# Design review: an antibody Fv against an HxlR family regulator

A loop aspartate, next to a histidine and flanked by helices, marks this site on the target, a DNA-binding HxlR family transcriptional regulator from Actinomycetes. The starting Fv surrounds it with tryptophans and an arginine.

Target sequence: MSDYEKVCLIRGDQGRAIRALLDRVADKWSLLVIATLHDTRLRFTDLQRTVPGISQRMLTRTLGHLAEDGLVTRTSYPEVPPRVEYELTPKARTLLPHAIALADWAVQNIDSAASEPRDEDHGVRGTARRDDA

Starting Fv: VH: QVQLVQSGAEVKKPGASVKVSCKAFGYIFTDYWMHWVRQAPGQGLEWVGWIRVVIGKTNYAQKFQGRVTMTRDTSISTAYMELSRLRSDDTAVYYCARLNILFLALDIWGQGTMVTVSS VL: DIQMTQSPSSVSASVGDRVTIACRASESIGAYLNWYQQRPGKAPQLLIYAASLLHSGVPSRFSGSGSGTDFTLTINSLQPEDFATYYCQQNLRTPWTFGGGTKLEIK

In silico complex, binder last:
Amino acid sequence: MSDYEKVCLIRGDQGRAIRALLDRVADKWSLLVIATLHDTRLRFTDLQRTVPGISQRMLTRTLGHLAEDGLVTRTSYPEVPPRVEYELTPKARTLLPHAIALADWAVQNIDSAASEPRDEDHGVRGTARRDDA
Amino acid sequence: QVQLVQSGAEVKKPGASVKVSCKAFGYIFTDYWMHWVRQAPGQGLEWVGWIRVVIGKTNYAQKFQGRVTMTRDTSISTAYMELSRLRSDDTAVYYCARLNILFLALDIWGQGTMVTVSS
Amino acid sequence: DIQMTQSPSSVSASVGDRVTIACRASESIGAYLNWYQQRPGKAPQLLIYAASLLHSGVPSRFSGSGSGTDFTLTINSLQPEDFATYYCQQNLRTPWTFGGGTKLEIK
């Protein structure tokens, strides 16, 4: 059992809460949404357009989880139809630098430069062949 | 290679407008965000604003509100900054800079565009 | 707006010296601080992000520290290429304000 897994299982309800929070940090969509909302607030459709590859269903689920965890707030403005925007909470702003530090650690500790020559992720593991799957 | 290439130097009279371009190479333009920063001769760096390239949303420093417009043309991977009603104290080098979303830092900068405003 | 104050405004030093540059925010910004290096006649380059994390390719003689309102950039064993102007920048809230800069000069 890894030290990570031990932390998540150490104490019943507390261990479950810790693991849930770590799942948000490890969740690709949660981190992308948090980073996208860093210094502004956005409507759902703008957020979906900004986060590459996220479906409406996945964005809805992600925002729901972030709201439940106290990381995002939803604000409705009095218009017809109502304008709804999302923004980070103070709690999420304290979390984001830790996520950045983890990303930095991963970059610094990936050895061979030949294993990371690309500027972006790819869905089918092909170099420069984003749409060949 | 990843780089930002800006339009050439401009000389303008007070009251005119200037539009600086910033063309991106070597990365997917719509996956990143763009900031604009200026530097008057012999002075420090001053943040002008940002544009969220995909959606076109902008945020400008208050002193430029009403005079600056940031746009982009995603078909040619180019960002623009237009500054109107120029004054002599707008004389500066104007930089575009790409935001790295993972690190929330300006990791790639254009070479700068000198804009000179003189009567 | 969050104001960023750098000190000193300039410093003279020799190759091999250790130099520290201070940056202070007018309110707490946590670790939302970046450092940039600008050589004469060149565009700025990213040096440090999140207060203490070195950008790829930055030599280990550079280090950043601090949290909240007080931050420090340290250069151990200065090299000739380190003579430049250094800027801190907060990125907690718009506008993303810069410090006034610290010019590091040889001798």
């Amino acid at each position: 059992m890894s030290d990570y897994e031990k932390v998540c299982l150490i104490r019943g309800d507390q261990g479950r809460a810790i693991r849930a929070l770590l799942d948000r940090v490890a969740d690709k969509w949660s981190l992308l949404v948090i980073a996208t909302l860093h210094d502004t607030r956005l409507r759902f459709t703008d957020l979906q357009r900004t986060v590459p590859g996220i479906s409406q269903r996945m964005l809805t689920r992600t925002l729901g989880h972030l709201a439940e965890d106290g990381l995002v707030t939803r604000t409705s403005y009095p218009e017809v139809p109502p304008r709804v925007e999302y923004e980070l909470t103070p709690k999420a702003r304290t979390l984001l630098p830790h996520a950045i530090a983890l990303a930095d650690w991963a970059v610094q500790n990936i050895d061979s430069a030949a294993s990371e020559p690309r500027d972006e992720d790819h869905g089918v593991r092909g170099t420069a062949r984003r749409d060949d799957a | 290679q990843v780089q930002l290439v800006q339009s050439g130097a401009e000389v303008k009279k007070p009251g005119a407008s200037v539009k600086v371009s910033c063309k991106a190479f070597g990365y997917i333009f719509t996956d990143y965000w763009m900031h604009w920063v200026r530097q008057a001769p012999g002075q420090g760096l001053e943040w002008v604003g940002w544009i969220r390239v995909v959606i076109g949303k902008t945020n400008y420093a208050q002193k430029f509100q009403g005079r600056v417009t940031m746009t982009r043309d995603t078909s040619i991977s180019t960002a623009y900054m237009e500054l109107s009603r120029l004054r002599s104290d707008d004389t500066a080098v104007y930089y575009c800079a790409r935001l790295n979303i993972l690190f929330l830092a300006l990791d790639i900068w254009g070479q700068g565009t000198m804009v000179t405003v003189s009567s | 707006d969050i104001q960023m104050t750098q000190s000193p405004s300039s410093v003279s030093a020799s190759v091999g010296d250790r130099v520290t540059i201070a940056c202070r925010a007018s309110e707490s910004i946590g670790a939302y601080l970046n450092w940039y290096q600008q050589r004469p006649g060149k565009a700025p380059q990213l040096l440090i992000y999140a207060a203490s994390l070195l950008h790829s390719g930055v030599p280990s003689r550079f280090s950043g520290s601090g949290s909240g309102t007080d931050f420090t950039l340290t250069i151990n064993s200065l090299q000739p290429e380190d003579f430049a102007t250094y800027y801190c920048q907060q990125n907690l809230r718009t506008p993303w304000t810069f410090g006034g800069g610290t010019k590091l000069e040889i001798k």

Binder residues carry H: or L: for the heavy or light chain, while target residues, such as that aspartate, D39, have no prefix. Numbering is sequential along each chain. All structures and shifts in binding are computed, and none has been checked by experiment. Each variant is built on the baseline, the best design so far, and compared with it.

## 1. H:L104->V and L:L54->I

Combining H:L104->V with L:L54->I is predicted to impair binding severely. In CDR-H3, H:L104 rests against H38, L96 and I100, whereas L:L54 only grazes D104 and Q108. The variant has no reliable bound model, but valine may be too short to fill the heavy-chain leucine's place. The baseline stands.

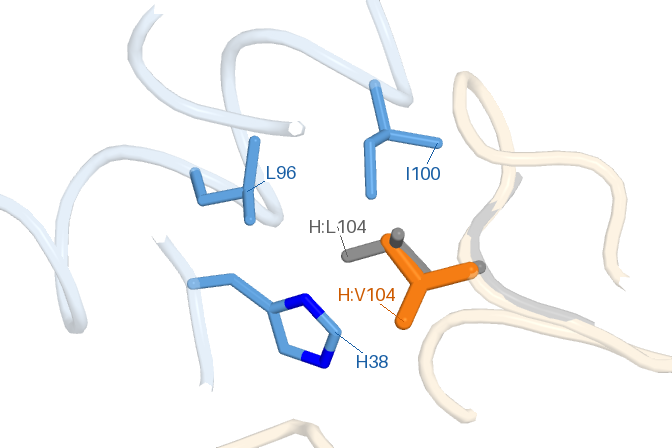
H:L104->V beside H38, L96 and I100, with the old side chain gray, the new one orange and target residues blue. Here and below, any dashes link polar atoms that lie close in one sampled model; the discussion ignores those that don't recur across predictions.

## 2. H:Y32->H and H:W50->S

The pair H:Y32->H and H:W50->S is computed to be unfavorable and is dropped. H:Y32 makes no lasting target contact, but H:W50 in CDR-H2 hydrogen-bonds to D39 and covers D39 and T40. The new contacts are uncertain, though a small serine probably cannot replace the indole's surface.

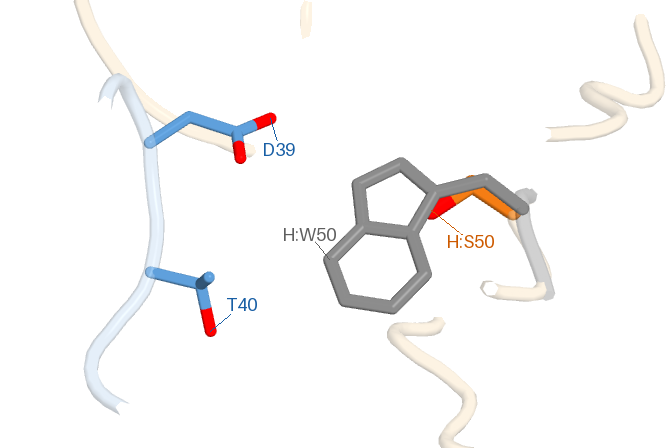
H:W50->S next to D39 and T40.

## 3. L:L92->E and L:T94->S

In CDR-L3, L:L92->E with L:T94->S gives a large predicted loss. L:L92 lightly brushes H38 and R93, and L:T94 lies against D39. Placing a charge at a partly covered edge could be costly, but without a dependable pose the changes cannot be told apart. The baseline stays.

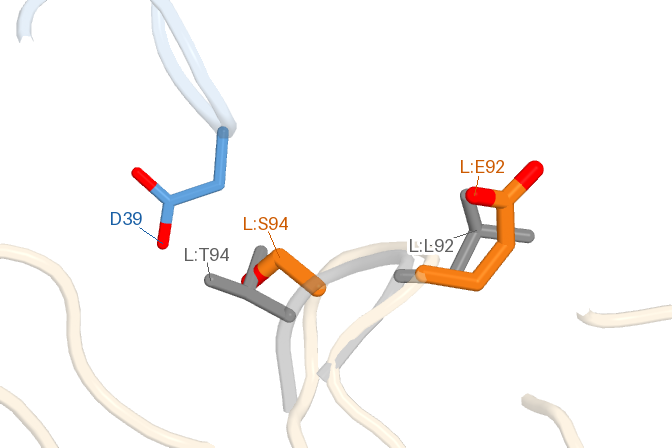
L:L92->E and L:T94->S with D39, overlaid on the baseline pose.

## 4. H:I28->R and H:I55->Y

With H:I28->R and H:I55->Y, the Fv underperforms badly in silico. H:I28 has no steady partner, while H:I55 in CDR-H2 fits against the helical residues D46 and R49. A tyrosine ring may be too bulky there, although the variant cannot be placed with confidence. Neither change is kept.

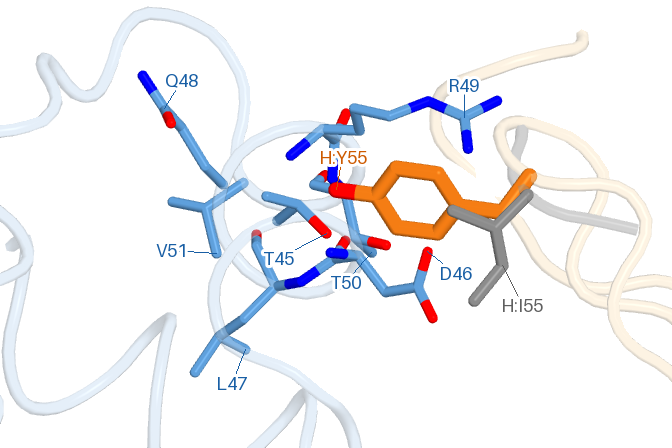
H:I55->Y superimposed on the baseline pose, near D46, R49 and T50.

## 5. H:K57->W and H:F103->E

Together, H:K57->W and H:F103->E are predicted to destabilize the complex greatly, and both are discarded. H:K57 donates a hydrogen bond to the R41 backbone, and H:F103 leans on A103. No trustworthy pose emerges. Tryptophan plausibly forfeits the lysine's bond, while glutamate brings charge to a nonpolar contact.

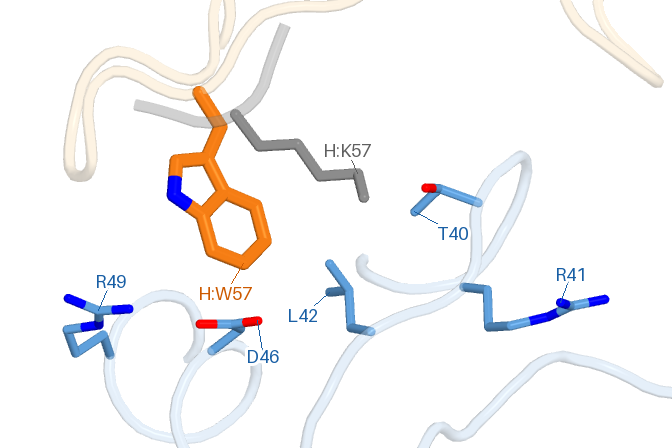
H:K57->W among T40, R41, L42, D46 and R49.

## 6. H:I55->L and L:Y32->W

A large predicted loss follows H:I55->L and L:Y32->W, leaving the baseline in place. L:Y32 in CDR-L1 nestles among H38, R93 and P97 and hydrogen-bonds to the R93 backbone. Tryptophan is larger and lacks the hydroxyl, while leucine moves the branch point facing D46 and R49. Either could spoil the fit, and the new arrangement is unresolved.

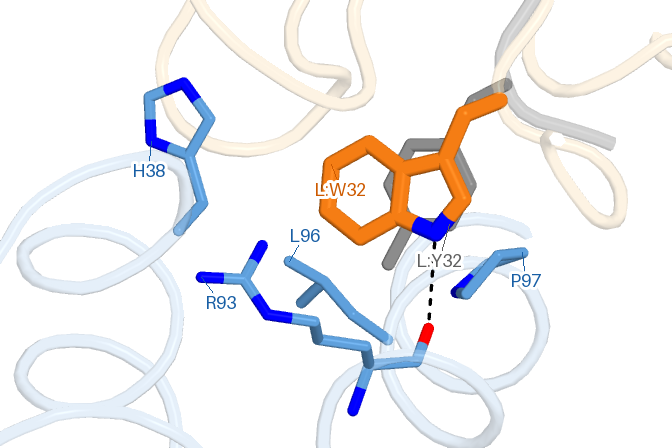
L:Y32->W with H38, R93, L96 and P97.

## 7. H:L102->T and L:L53->Y

The variant carrying H:L102->T and L:L53->Y is computed to be strongly unfavorable and is set aside. H:L102 only skims I100, but L:L53 in CDR-L2 sits against I100, A101 and D104. Crowding of this helix by tyrosine is one possible cause, though there is no firm pose to check it against.

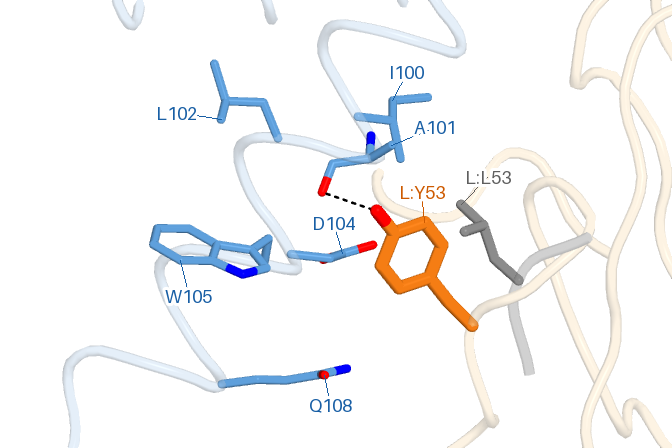
L:L53->Y facing I100, A101, D104 and their neighbors.

## 8. H:I55->L and H:L104->V

Pairing H:I55->L with H:L104->V is predicted to impair binding sharply, so neither is retained. The original side chains meet D46 and R49, and H38, L96 and I100, respectively, and their replacements yield no convincing pose. Both changes preserve hydrophobicity, which suggests that shape matters at one or both positions.

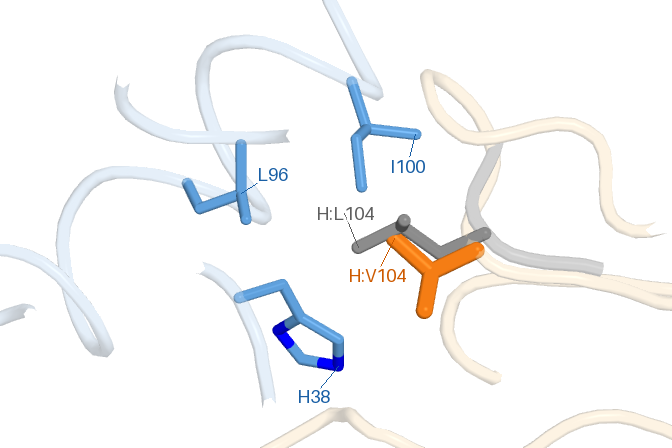
H:L104->V laid over the baseline pose, with H38, L96 and I100.

## 9. L:N91->I and L:T94->S

Combining L:N91->I with L:T94->S gives a large predicted gain, and both enter the baseline. Where threonine simply touches D39, L:S94 hydrogen-bonds to it through side chain and backbone. L:I91 keeps the backbone bond to H38.

The pose shifts: H:R52 loses its salt bridge to D39 but bonds to the H38 backbone and touches T40, L:Y32 reaches L96, and H:W33 leaves T50. Better hydrogen bonding around D39 may contribute. However, the same serine is part of the loss in variant 3, so its accompanying change appears to matter.

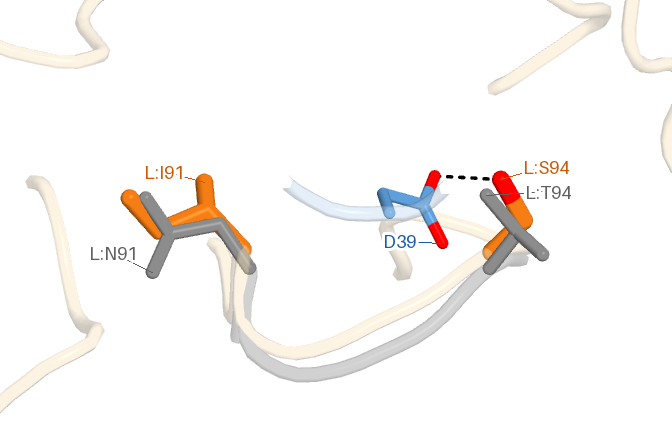
L:T94->S and L:N91->I, shown with D39.

## 10. H:G26->T and H:L104->A

Against the new baseline, H:G26->T with H:L104->A underperforms by a wide margin in silico and is dropped. H:G26 has no stable target contact, and the variant's placement is uncertain. Alanine would remove most of the side chain lying against H38, L96 and I100. As with valine, insufficient reach is a reasonable inference.

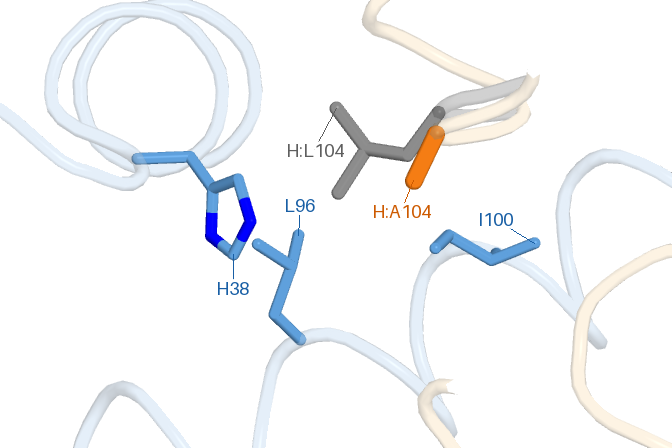
H:L104->A mapped onto the baseline pose beside H38, L96 and I100.

## 11. H:W33->V and L:W96->A

The changes H:W33->V and L:W96->A are predicted to destabilize the complex severely, and neither stays. H:W33 touches T36, while L:W96 lies across H38 and D39 and hydrogen-bonds to the aspartate. No reliable pose remains. Alanine offers neither the ring nor its donor, a likely cost, though the heavy-chain change may share the blame.

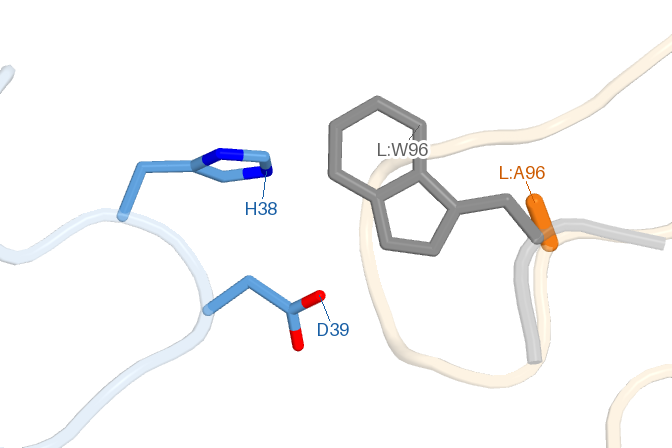
L:W96->A at H38 and D39.

## 12. H:K57->R and L:Y49->H

Introducing H:K57->R and L:Y49->H is computed to be highly unfavorable, and the baseline holds. Arginine keeps the bond to the R41 backbone and adds contact with L42. In the light-chain framework, histidine retains the tyrosine's interactions with D104 but loses I100. Elsewhere, H:W33 parts from T36 and H:R52 from T40. The hydrogen bonds survive, so lost packing may explain the result.

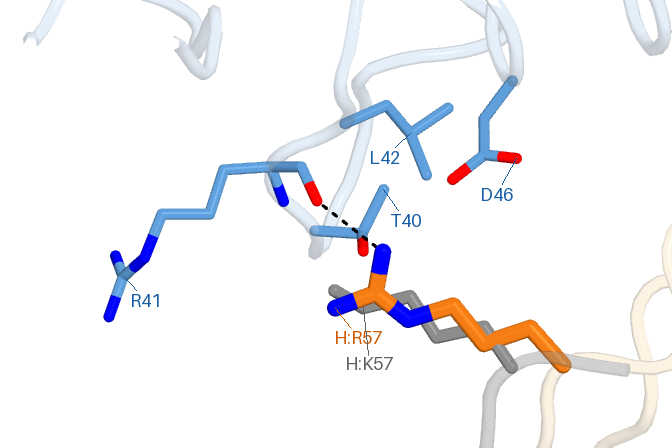
H:K57->R alongside T40, R41, L42 and D46.

## 13. H:L104->M and H:A105->K

Together, H:L104->M and H:A105->K are predicted to improve binding, and both carry forward. Methionine keeps H38 and I100 and trades L96 for A35, consistent with a long nonpolar side chain suiting this spot. H:R52 gains a hydrogen bond to T36 while giving up the H38 backbone and T40, and H:W33 loses T36. Neither H:A105 nor H:K105 steadily touches the target, so the contacts do not clearly explain the gain.

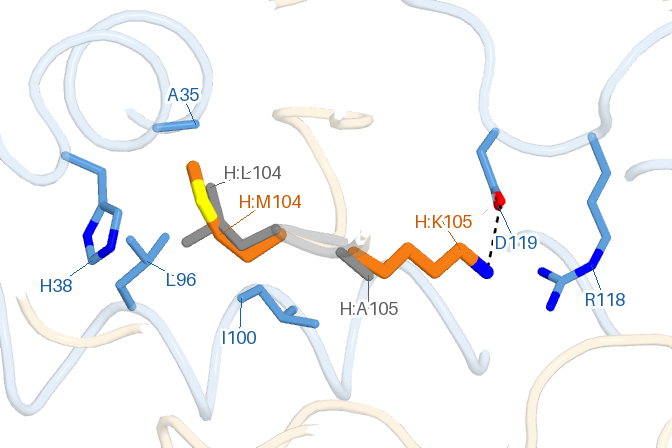
H:L104->M and H:A105->K with A35, H38, L96, I100, R118 and D119.

## 14. H:F103->K and H:K105->Y

The combination of H:F103->K and H:K105->Y brings a large predicted loss and is not kept. In this baseline, H:F103 spreads over I100, A103, D104 and V107. Lysine replaces all of that with a salt bridge to D104, while H:Y105, like its predecessor, finds no steady partner.

As the Fv moves, H:W33 meets H38 and H:W50 meets D39, but H:R52 loses its new bond to T36, and H:V54 and H:I55 leave T50. The ion pair probably cannot repay the lost aromatic packing.

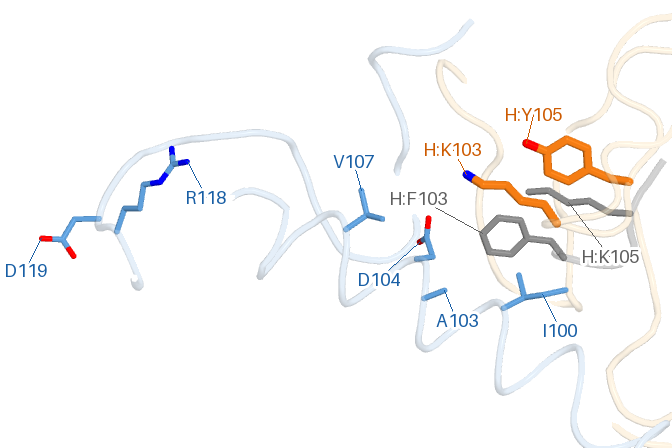
H:F103->K and H:K105->Y with I100, A103, D104, V107, R118 and D119.

## 15. H:M104->L and L:G30->I

With H:M104->L and L:G30->I, the Fv outperforms the baseline in silico, and both changes are kept. The restored leucine exchanges A35 for L96 and still meets H38 and I100. In CDR-L1, where glycine has no lasting contact, isoleucine lies against the target's R93 and T94. That added surface is a plausible source of the gain, but the pose also shifts and neither change is tested alone.

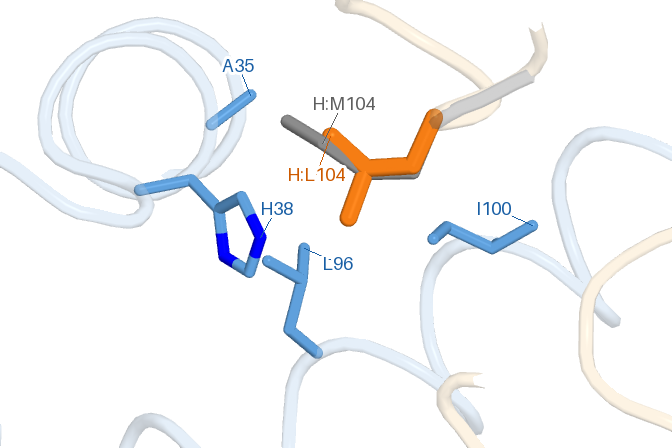
H:M104->L near A35, H38, L96 and I100.

## The resulting design

Variant 15 is the best overall, with a large predicted gain over the start and a confidently modelled interface. It carries H:A105->K, L:G30->I, L:N91->I and L:T94->S.

Final Fv: VH: QVQLVQSGAEVKKPGASVKVSCKAFGYIFTDYWMHWVRQAPGQGLEWVGWIRVVIGKTNYAQKFQGRVTMTRDTSISTAYMELSRLRSDDTAVYYCARLNILFLKLDIWGQGTMVTVSS VL: DIQMTQSPSSVSASVGDRVTIACRASESIIAYLNWYQQRPGKAPQLLIYAASLLHSGVPSRFSGSGSGTDFTLTINSLQPEDFATYYCQQILRSPWTFGGGTKLEIK

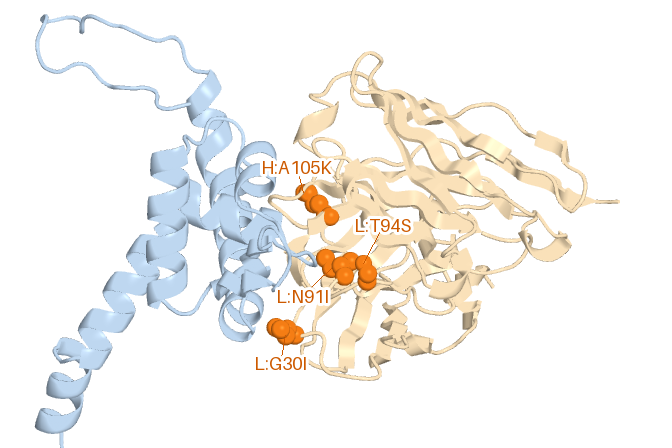
The final complex, with the target pale blue, the binder pale orange and side chains that differ from the start as orange spheres.

## What this target wants

At the H38 and D39 loop, the predictions favor neutral hydrogen-bond donors among aromatic rings. H:W50, L:S94 and L:W96 bond to D39, the backbone of L:I91 holds H38, and L:Y32 links H38 to the helix at R93. The starting salt bridge to D39 appears dispensable.

Along the helix from R93 to V107, they favor nonpolar coverage: leucine or methionine at H:104, aromatic rings at H:103 and L:49, leucine at L:53 and isoleucine at L:30. On the other flank, the favored design keeps H:I55 against D46, R49 and T50, with H:R52 and H:K57 as long donors to T36 and the R41 backbone.

Because the changes come in pairs, preferences at single positions remain inferences. Within that limit, the predictions argue against shortening H:L104, putting a charge at H:103, shrinking the tryptophans around D39 or the ring at L:49, reshaping H:I55, and enlarging L:Y32 or L:L53.